# A nanobody on the helical face of a YafQ family toxin

The target is the Type II toxin-antitoxin system YafQ family toxin from Bacteroidales, and the binder is a nanobody. Each is numbered sequentially from the first residue shown, not by an antibody scheme.

Target sequence: MKEIRKTSQFKKDYKRFKNDKEFIATLMGIVKLLAEGNQIPEEYNPHPLKGNWKNFMECHVENDTLLIWFDKENDRIELVRLGSHSELFGKGRKR

Starting nanobody sequence: QVQLQESGGGLVQPGGSLRLSCAASGTIVSSGVFGWYRQAPGKERELVASILSESFIQYAESVEGRFTISRDNVKNTLYLQMNSLKPEDTAMYYCRDFVRRSWGQGTQVTVSS

Backbone model:
């Protein structure tokens, strides 16, 4: 199983979701798949990011809420961001 | 293909107990997040409990202390032990695989004197 690390910004992003039990159940299920090295189902649209975010991965947890992570060396996953497209990318970026 | 089949519902008096079961196929109960929802007539479906592991379990406030979610990884089955049942627990209860976004057909629980 890969080690899960969380950035300071991810921890801040996470706080507003922590009382949404349904969202947390889905998110933790996806994080468990990442830790196990298993595929995330295609309906979450897991894919690599481009441009300034190259080498980062994203998926759509629910609706317009994204999880961004980085698959580090030595069997580590770093959870980087959690939020809407506009929160994470702002105007002018569509990922 | 994910299939979830609930059983164990029925009629029970207030204060009584029931244990619901959810037999799973096409998915592995120990490798995801699973839970129970309920829907009373005229109300929205609500989360009752979810389990990722024995250390990560969530309950609705209305059932905490009375209901216990568990799983049997050998039988690939999810359980909900319901104690101290109240009339307001009357609902159709559904099993869910959160990651696969799959639902069971439901089992009716009716609590009345």

Nobody has measured binding here; the structures and the effects of each mutation alike are outputs of a structure prediction model.

## The CDR3 tip, Y44 and the V61 strand

The first variant carries R to K at position 101, in CDR3 of the nanobody. It is predicted to bind more weakly than the parent sequence, which stays unchanged. In the parent, R101 packs against the target's Y44 and hydrogen-bonds to it, while its side chain also hydrogen-bonds to the backbone of V61, on a neighboring strand. K101 keeps only the packing on Y44. Both residues are positively charged, so charge alone is probably not what matters; arginine's greater capacity for hydrogen bonding likely is.

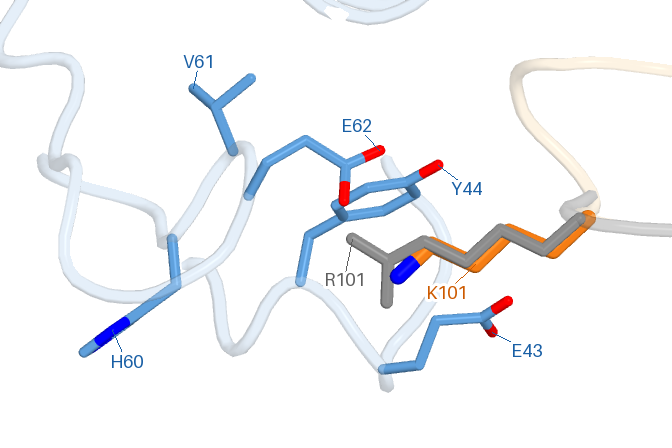
R101K on the nanobody, with the old side chain in gray, the new one in orange and target residues, including Y44 and V61, in blue. Only one of the repeated predictions is pictured each time, with dashes for its possible hydrogen bonds; only those that persist from model to model count as bonds in the text.

The next variant combines S to Y at position 30, in CDR1, with R to T at position 100, in CDR3. The prediction puts it level with the parent sequence, and neither mutation is carried forward. S30 makes a backbone hydrogen bond to the target's K32; Y30 instead packs on L33. R100 packs on P41, in a target loop, whereas T100 comes only marginally near E43. The nanobody's V33 also gains packing on M28. Gains and losses may offset each other, but the pair cannot show what either mutation does alone.

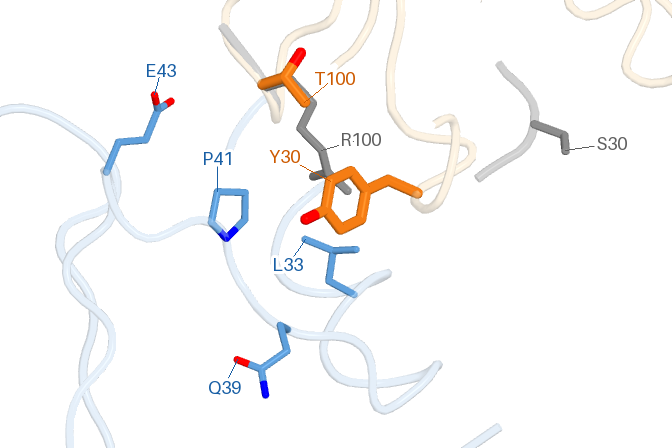
S30Y and R100T, with the old binder laid onto the new pose and the target's L33, Q39, P41 and E43 drawn.

## CDR1 and CDR2 over the helices

Here V to L at position 29, in CDR1, is joined by S to D at position 53, in CDR2. This variant comes out ahead in the prediction, and both mutations enter the parent sequence. Neither position has a steady contact with the target before or after the change. The one recorded gain is elsewhere, where the nanobody's V33 adds packing on M28 to its contact with A25. That is thin evidence: the contacts do not really explain the improvement, and nothing separates the contribution of L29 from that of D53.

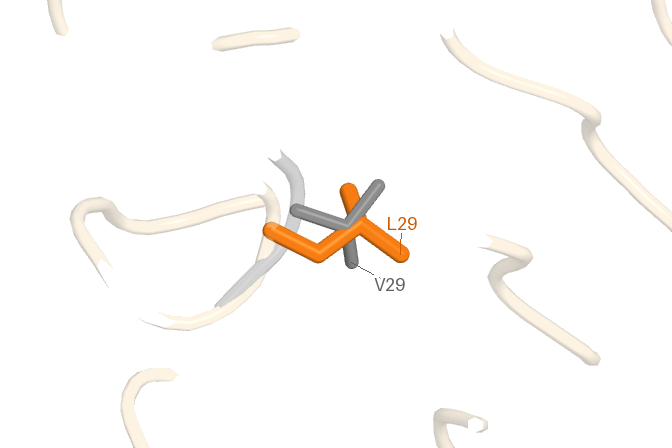
V29L on the nanobody, with no target residue close enough to be drawn.

Another pair follows: S to T at position 31, in CDR1, and Q to K at position 58, in CDR2. It is predicted to bind far more weakly, and the parent sequence stands. At position 31, serine and threonine alike make only marginal contact with the target's K32, L33 and E36. The larger change is at position 58. Q58 packs on K21, and its side chain hydrogen-bonds to that residue's backbone; K58 has no steady contact. The nanobody's F56 also stops packing on I24. Placing a positive charge near the positively charged K21 is a plausible cause of the loss, although the two mutations are not separated here.

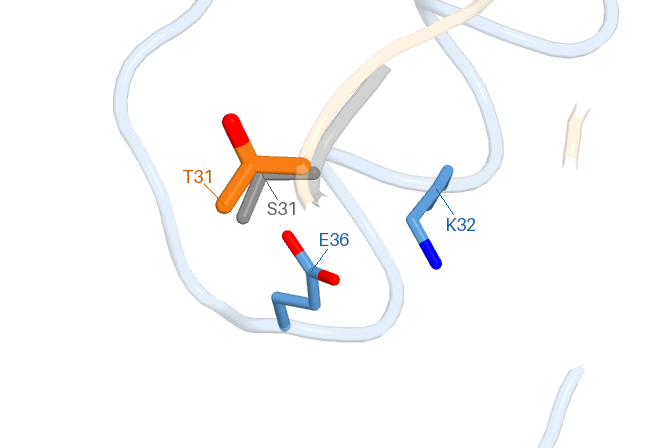
S31T on the nanobody, beside the target's K32 and E36.

Position 56, also in CDR2, now changes from F to Q. The variant comes out behind in the prediction and is set aside. F56 lays an aromatic ring against the target's I24 and M28, two hydrophobic helix residues. Q56 has only a faint contact with M28. The nanobody's R71 also comes close to K32, bringing two positive charges together. The contacts show what has shifted, but not which shift, if any, accounts for the weaker prediction.

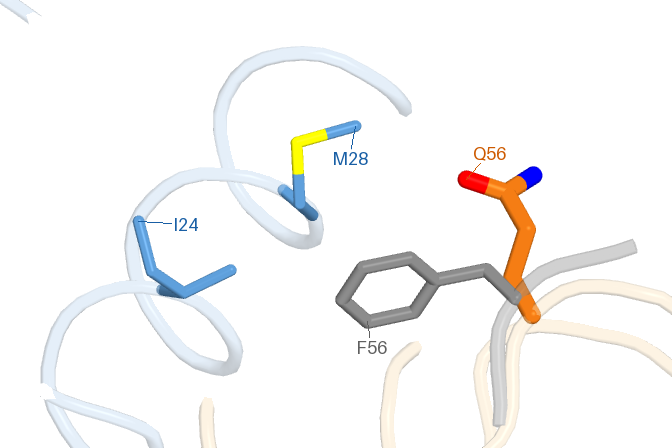
F56Q on the nanobody, beside the target's I24 and M28.

## CDR3 again, from Y44 to P41

At position 101, the mutation is now R to L. The predicted loss is large, and R101 remains in the parent sequence. The arginine's packing on Y44 and its hydrogen bonds to Y44 and to the backbone of V61 all disappear, leaving L101 with a slight contact to Y44. The nanobody's V99 gains packing on L33, which evidently does not compensate in the model. Leucine's side chain cannot form hydrogen bonds, and that probably explains much of the drop.

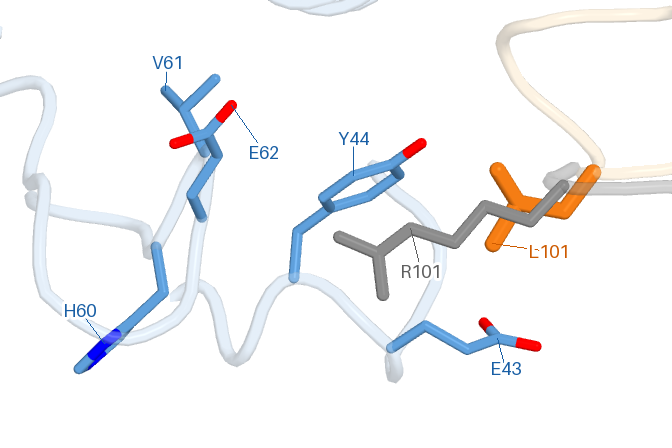
R101L on the nanobody, with E43, Y44, H60, V61 and E62 of the target drawn.

One residue earlier, R becomes Y at position 100. The variant is predicted to bind about as well as the parent sequence, which is left as it was. R100 packs on the target's P41, and Y100 does the same. A flat aromatic ring and a long charged chain can both cover a proline, so the similar result is unsurprising.

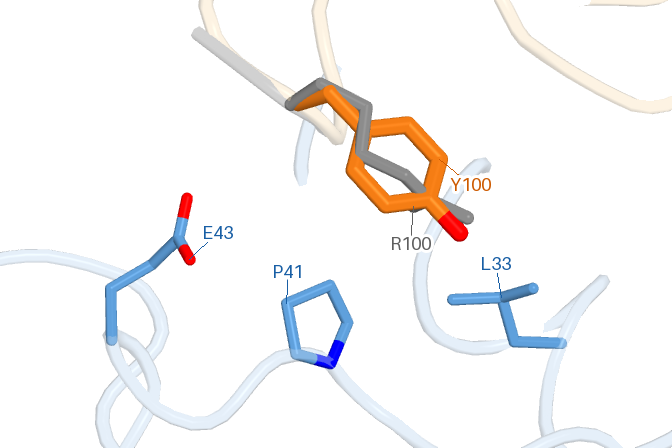
R100Y on the nanobody, near the target's L33, P41 and E43.

## CDR1 at A25 and the K32 edge

The next mutation is V to S at position 33, in CDR1. It is predicted to bind more tightly, and S33 joins L29 and D53 in the parent sequence. V33 packs on the target's A25, M28 and G29. S33 gives up that packing, but its side chain hydrogen-bonds to the backbone of A25. Around it, the nanobody's L52 gains a backbone hydrogen bond to K32, R71 comes close to the like-charged K32, and R101 loses its hydrogen bond to Y44 while keeping the one to the backbone of V61. Because this is a single mutation, the gain belongs to it; a small polar side chain apparently suits this spot better than a greasy one.

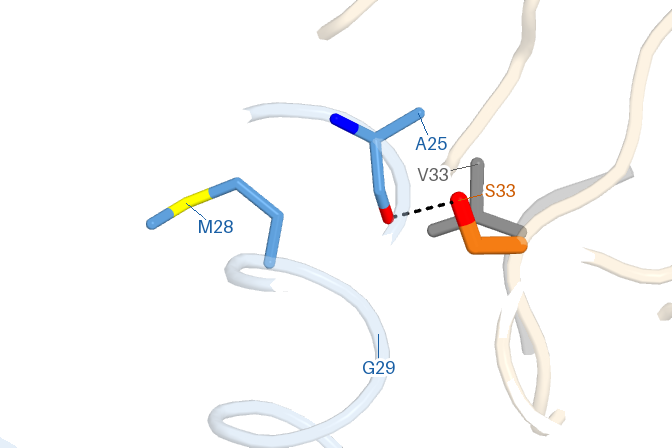
V33S on the nanobody, facing the target's A25, M28 and G29.

Two phenylalanines come next: S to F at position 31, in CDR1, and L to F at position 52, in CDR2. Together they are predicted to bind far more weakly, and neither is kept. F31 packs on the target's E36, where S31 has only marginal contacts. F52 still packs on M28 and K32, as L52 does, but the backbone hydrogen bond to K32 is gone. R101 regains its hydrogen bond to Y44, without rescuing the prediction. The added bulk may disturb how the loops settle, though the pair does not reveal which ring is at fault.

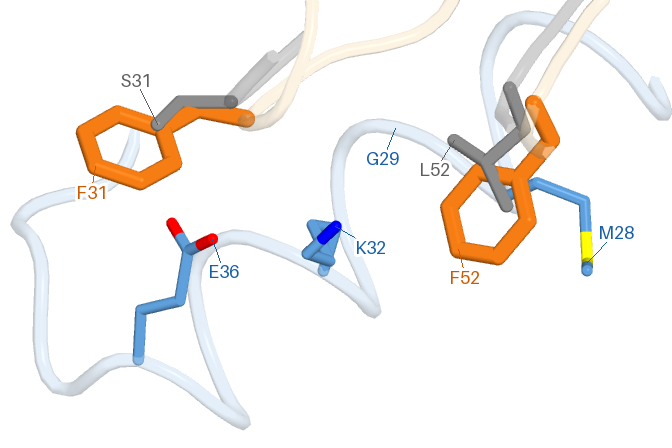
S31F and L52F on the nanobody, near the target's M28, G29, K32 and E36.

## P41 and the I24–M28 patch

R to Y at position 100 appears again, this time in a parent sequence that carries S33. The prediction again shows no real difference, and R100 stays. Both side chains pack on P41, as before. The change at position 33 therefore does not alter the verdict: the model accepts either residue here.

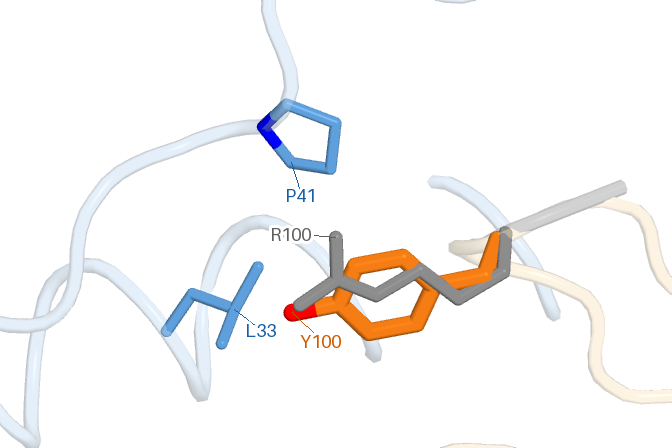
R100Y on the nanobody in the newer parent sequence, near the target's L33 and P41.

F to A at position 56 removes almost the entire side chain. Even so, the variant is predicted to hold its ground, and the parent sequence is unchanged. A56 makes no steady contact, so the packing on I24 and M28 is lost, while R101 regains its hydrogen bond to Y44. This suggests that the aromatic contact contributes little by itself. It also cautions against blaming the weaker result for Q56 on lost packing, though that variant was built on the earlier parent with V33.

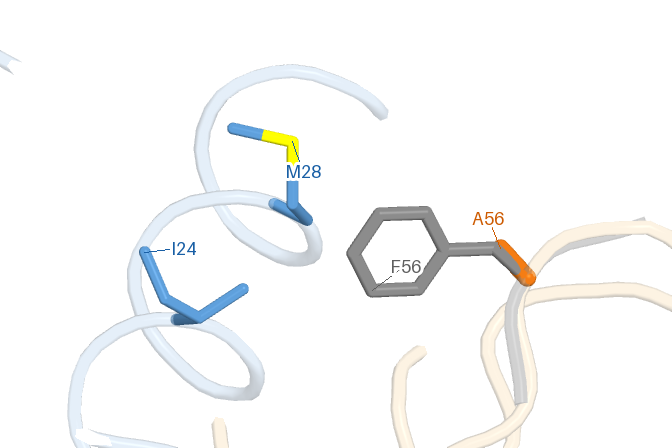
F56A on the nanobody, beside the target's I24 and M28.

With F to M at the same position, the prediction is again essentially level, and F56 is retained. M56 packs on the target's M28 but no longer on I24. A flexible hydrophobic chain thus replaces the ring with no clear gain or cost.

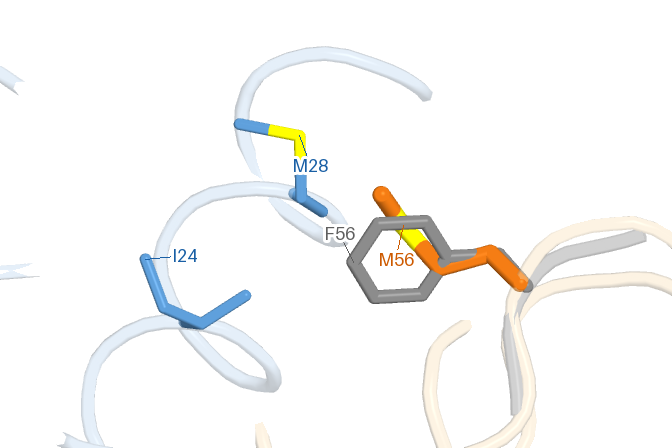
F56M on the nanobody, beside the target's I24 and M28.

## The hydrophobic core of CDR3

At position 99, V is shortened to A. The variant is predicted to bind more weakly, and V99 stays. V99 packs on the target's G29 and P41 and makes a backbone hydrogen bond to Y44. A99 keeps the hydrogen bond and the contact with G29 but loses P41. Elsewhere, R100 also leaves P41 and L52 loses its backbone hydrogen bond to K32, while Y59 gains one to K21. The smaller side chain probably leaves this hydrophobic contact underfilled.

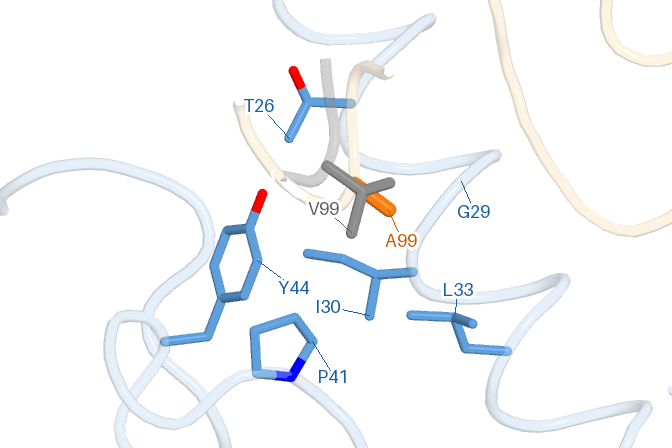
V99A on the nanobody, with G29, P41 and Y44 among the target residues drawn.

F to I at position 98 is paired with R to S at position 101, both in CDR3. The pair comes out behind in the prediction, and the parent sequence is kept. I98 still packs on A25 and adds T26, but the backbone hydrogen bond from position 98 to Y44 is lost. S101 has no steady contact, so R101's packing on Y44 and hydrogen bond to the backbone of V61 both vanish. R100 also leaves P41. New contacts arise, including a salt bridge from the nanobody's R96 to E22, a backbone hydrogen bond from Y59 to K21, and packing of V99 on Y44, yet they do not make up the difference. Serine is probably too short to replace arginine, but the share due to I98 remains unknown.

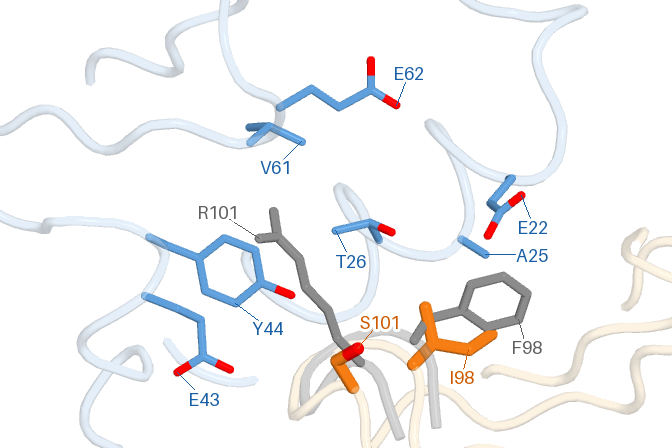
F98I and R101S on the nanobody, with A25, T26, Y44 and V61 among the target residues drawn.

## CDR2, CDR1 and the arginine at 101

F to Y at position 56 keeps the ring and adds a hydroxyl group. It is predicted to bind about as tightly as the parent sequence, which does not change. Y56 packs on I24 and M28 just as F56 does, and R101 regains its hydrogen bond to Y44. The near-identical packing fits the flat result.

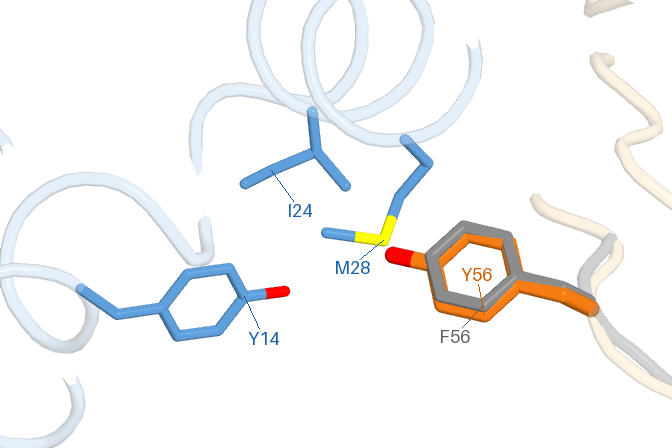
F56Y on the nanobody, near the target's Y14, I24 and M28.

S to T at position 31 now stands alone. The prediction barely distinguishes it from the parent sequence, and S31 is kept. T31 packs on the target's E36, while R100 loses its packing on P41. Since threonine is tolerated here, the large loss seen when it was paired with K58 most likely comes from K58, allowing for the different parent sequence.

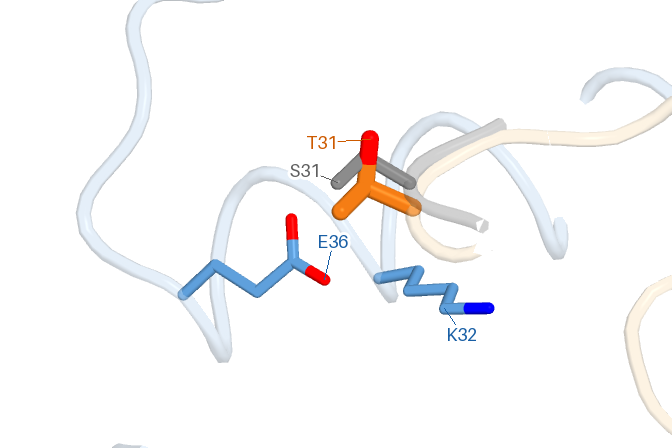
S31T alone on the nanobody, beside the target's K32 and E36.

R to W at position 101 tests a large aromatic side chain. The variant is predicted to bind more weakly, so R101 stays. W101 hydrogen-bonds to Y44 but loses the arginine's packing there and its hydrogen bond to the backbone of V61. R96 gains a salt bridge to E22, again without restoring the prediction. Aromatic bulk does not seem to substitute for arginine's reach and polarity.

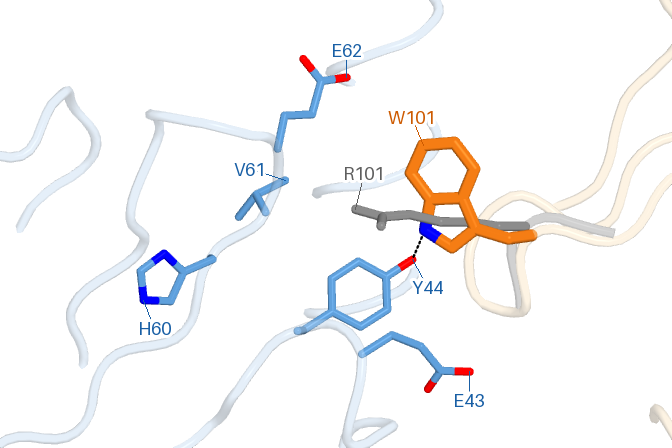
R101W on the nanobody, with E43, Y44, H60, V61 and E62 of the target drawn.

F to H at position 56 brings in a smaller, more polar ring. Predicted binding is about the same, and the parent sequence keeps F56. H56 makes no steady contact, so the packing on I24 and M28 goes, as it does with alanine, and again at little apparent cost.

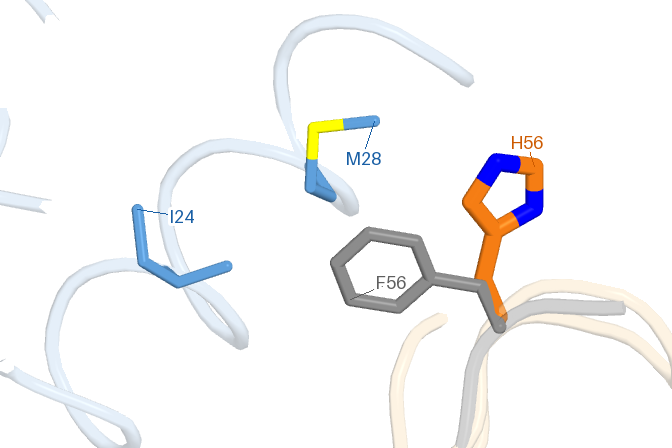
F56H on the nanobody, beside the target's I24 and M28.

## The finished interface

The best design overall carries three mutations, V29L, S53D and V33S, and is predicted to bind far more tightly than the starting nanobody.

Final nanobody sequence: QVQLQESGGGLVQPGGSLRLSCAASGTILSSGSFGWYRQAPGKERELVASILDESFIQYAESVEGRFTISRDNVKNTLYLQMNSLKPEDTAMYYCRDFVRRSWGQGTQVTVSS

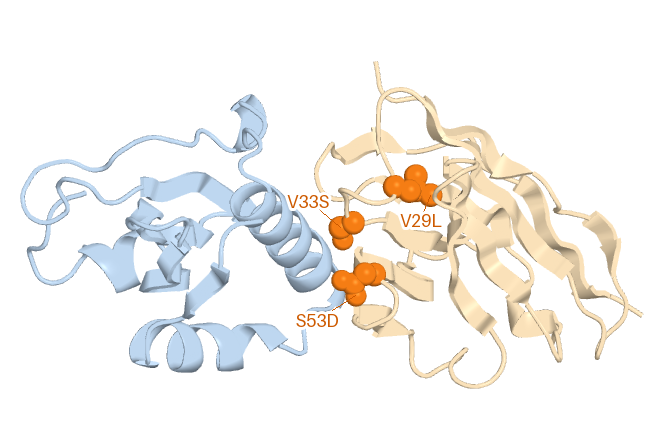
The whole final complex, with the target in pale blue, the binder in pale orange and the side chains that differ from the start as orange spheres.

## What this target wants from a binder

The predictions favor arginine at position 101 most consistently. Lysine, leucine and tryptophan each fall behind, as does serine when paired with I98. All four lose the side-chain hydrogen bond to the backbone of V61, whereas the one to Y44 seems dispensable, since the improved S33 design lacks it.

Next to it, position 99 favors valine over the smaller alanine, to fill the space by G29 and P41. F98 packs on A25, but its only replacement came together with the loss of R101, so its own weight is unsettled. Position 100 is permissive: tyrosine matches arginine, and threonine does no evident harm alongside Y30.

In CDR1, position 33 favors a small polar serine that can hydrogen-bond to the backbone of A25. Position 31 accepts serine or threonine. Phenylalanine there is doubtful, as it was tried only together with F52, and for the same reason L52 is a sensible residue to keep rather than a proven one.

In CDR2, position 58 favors a neutral side chain such as glutamine, which can hydrogen-bond to the backbone of K21; a lysine there is best avoided. Position 56 tolerates alanine, methionine, tyrosine and histidine, so its packing on I24 and M28 looks optional, with glutamine the one unfavorable choice, seen only in the earlier parent. L29 and D53 are worth keeping as a pair, though the contacts do not say why.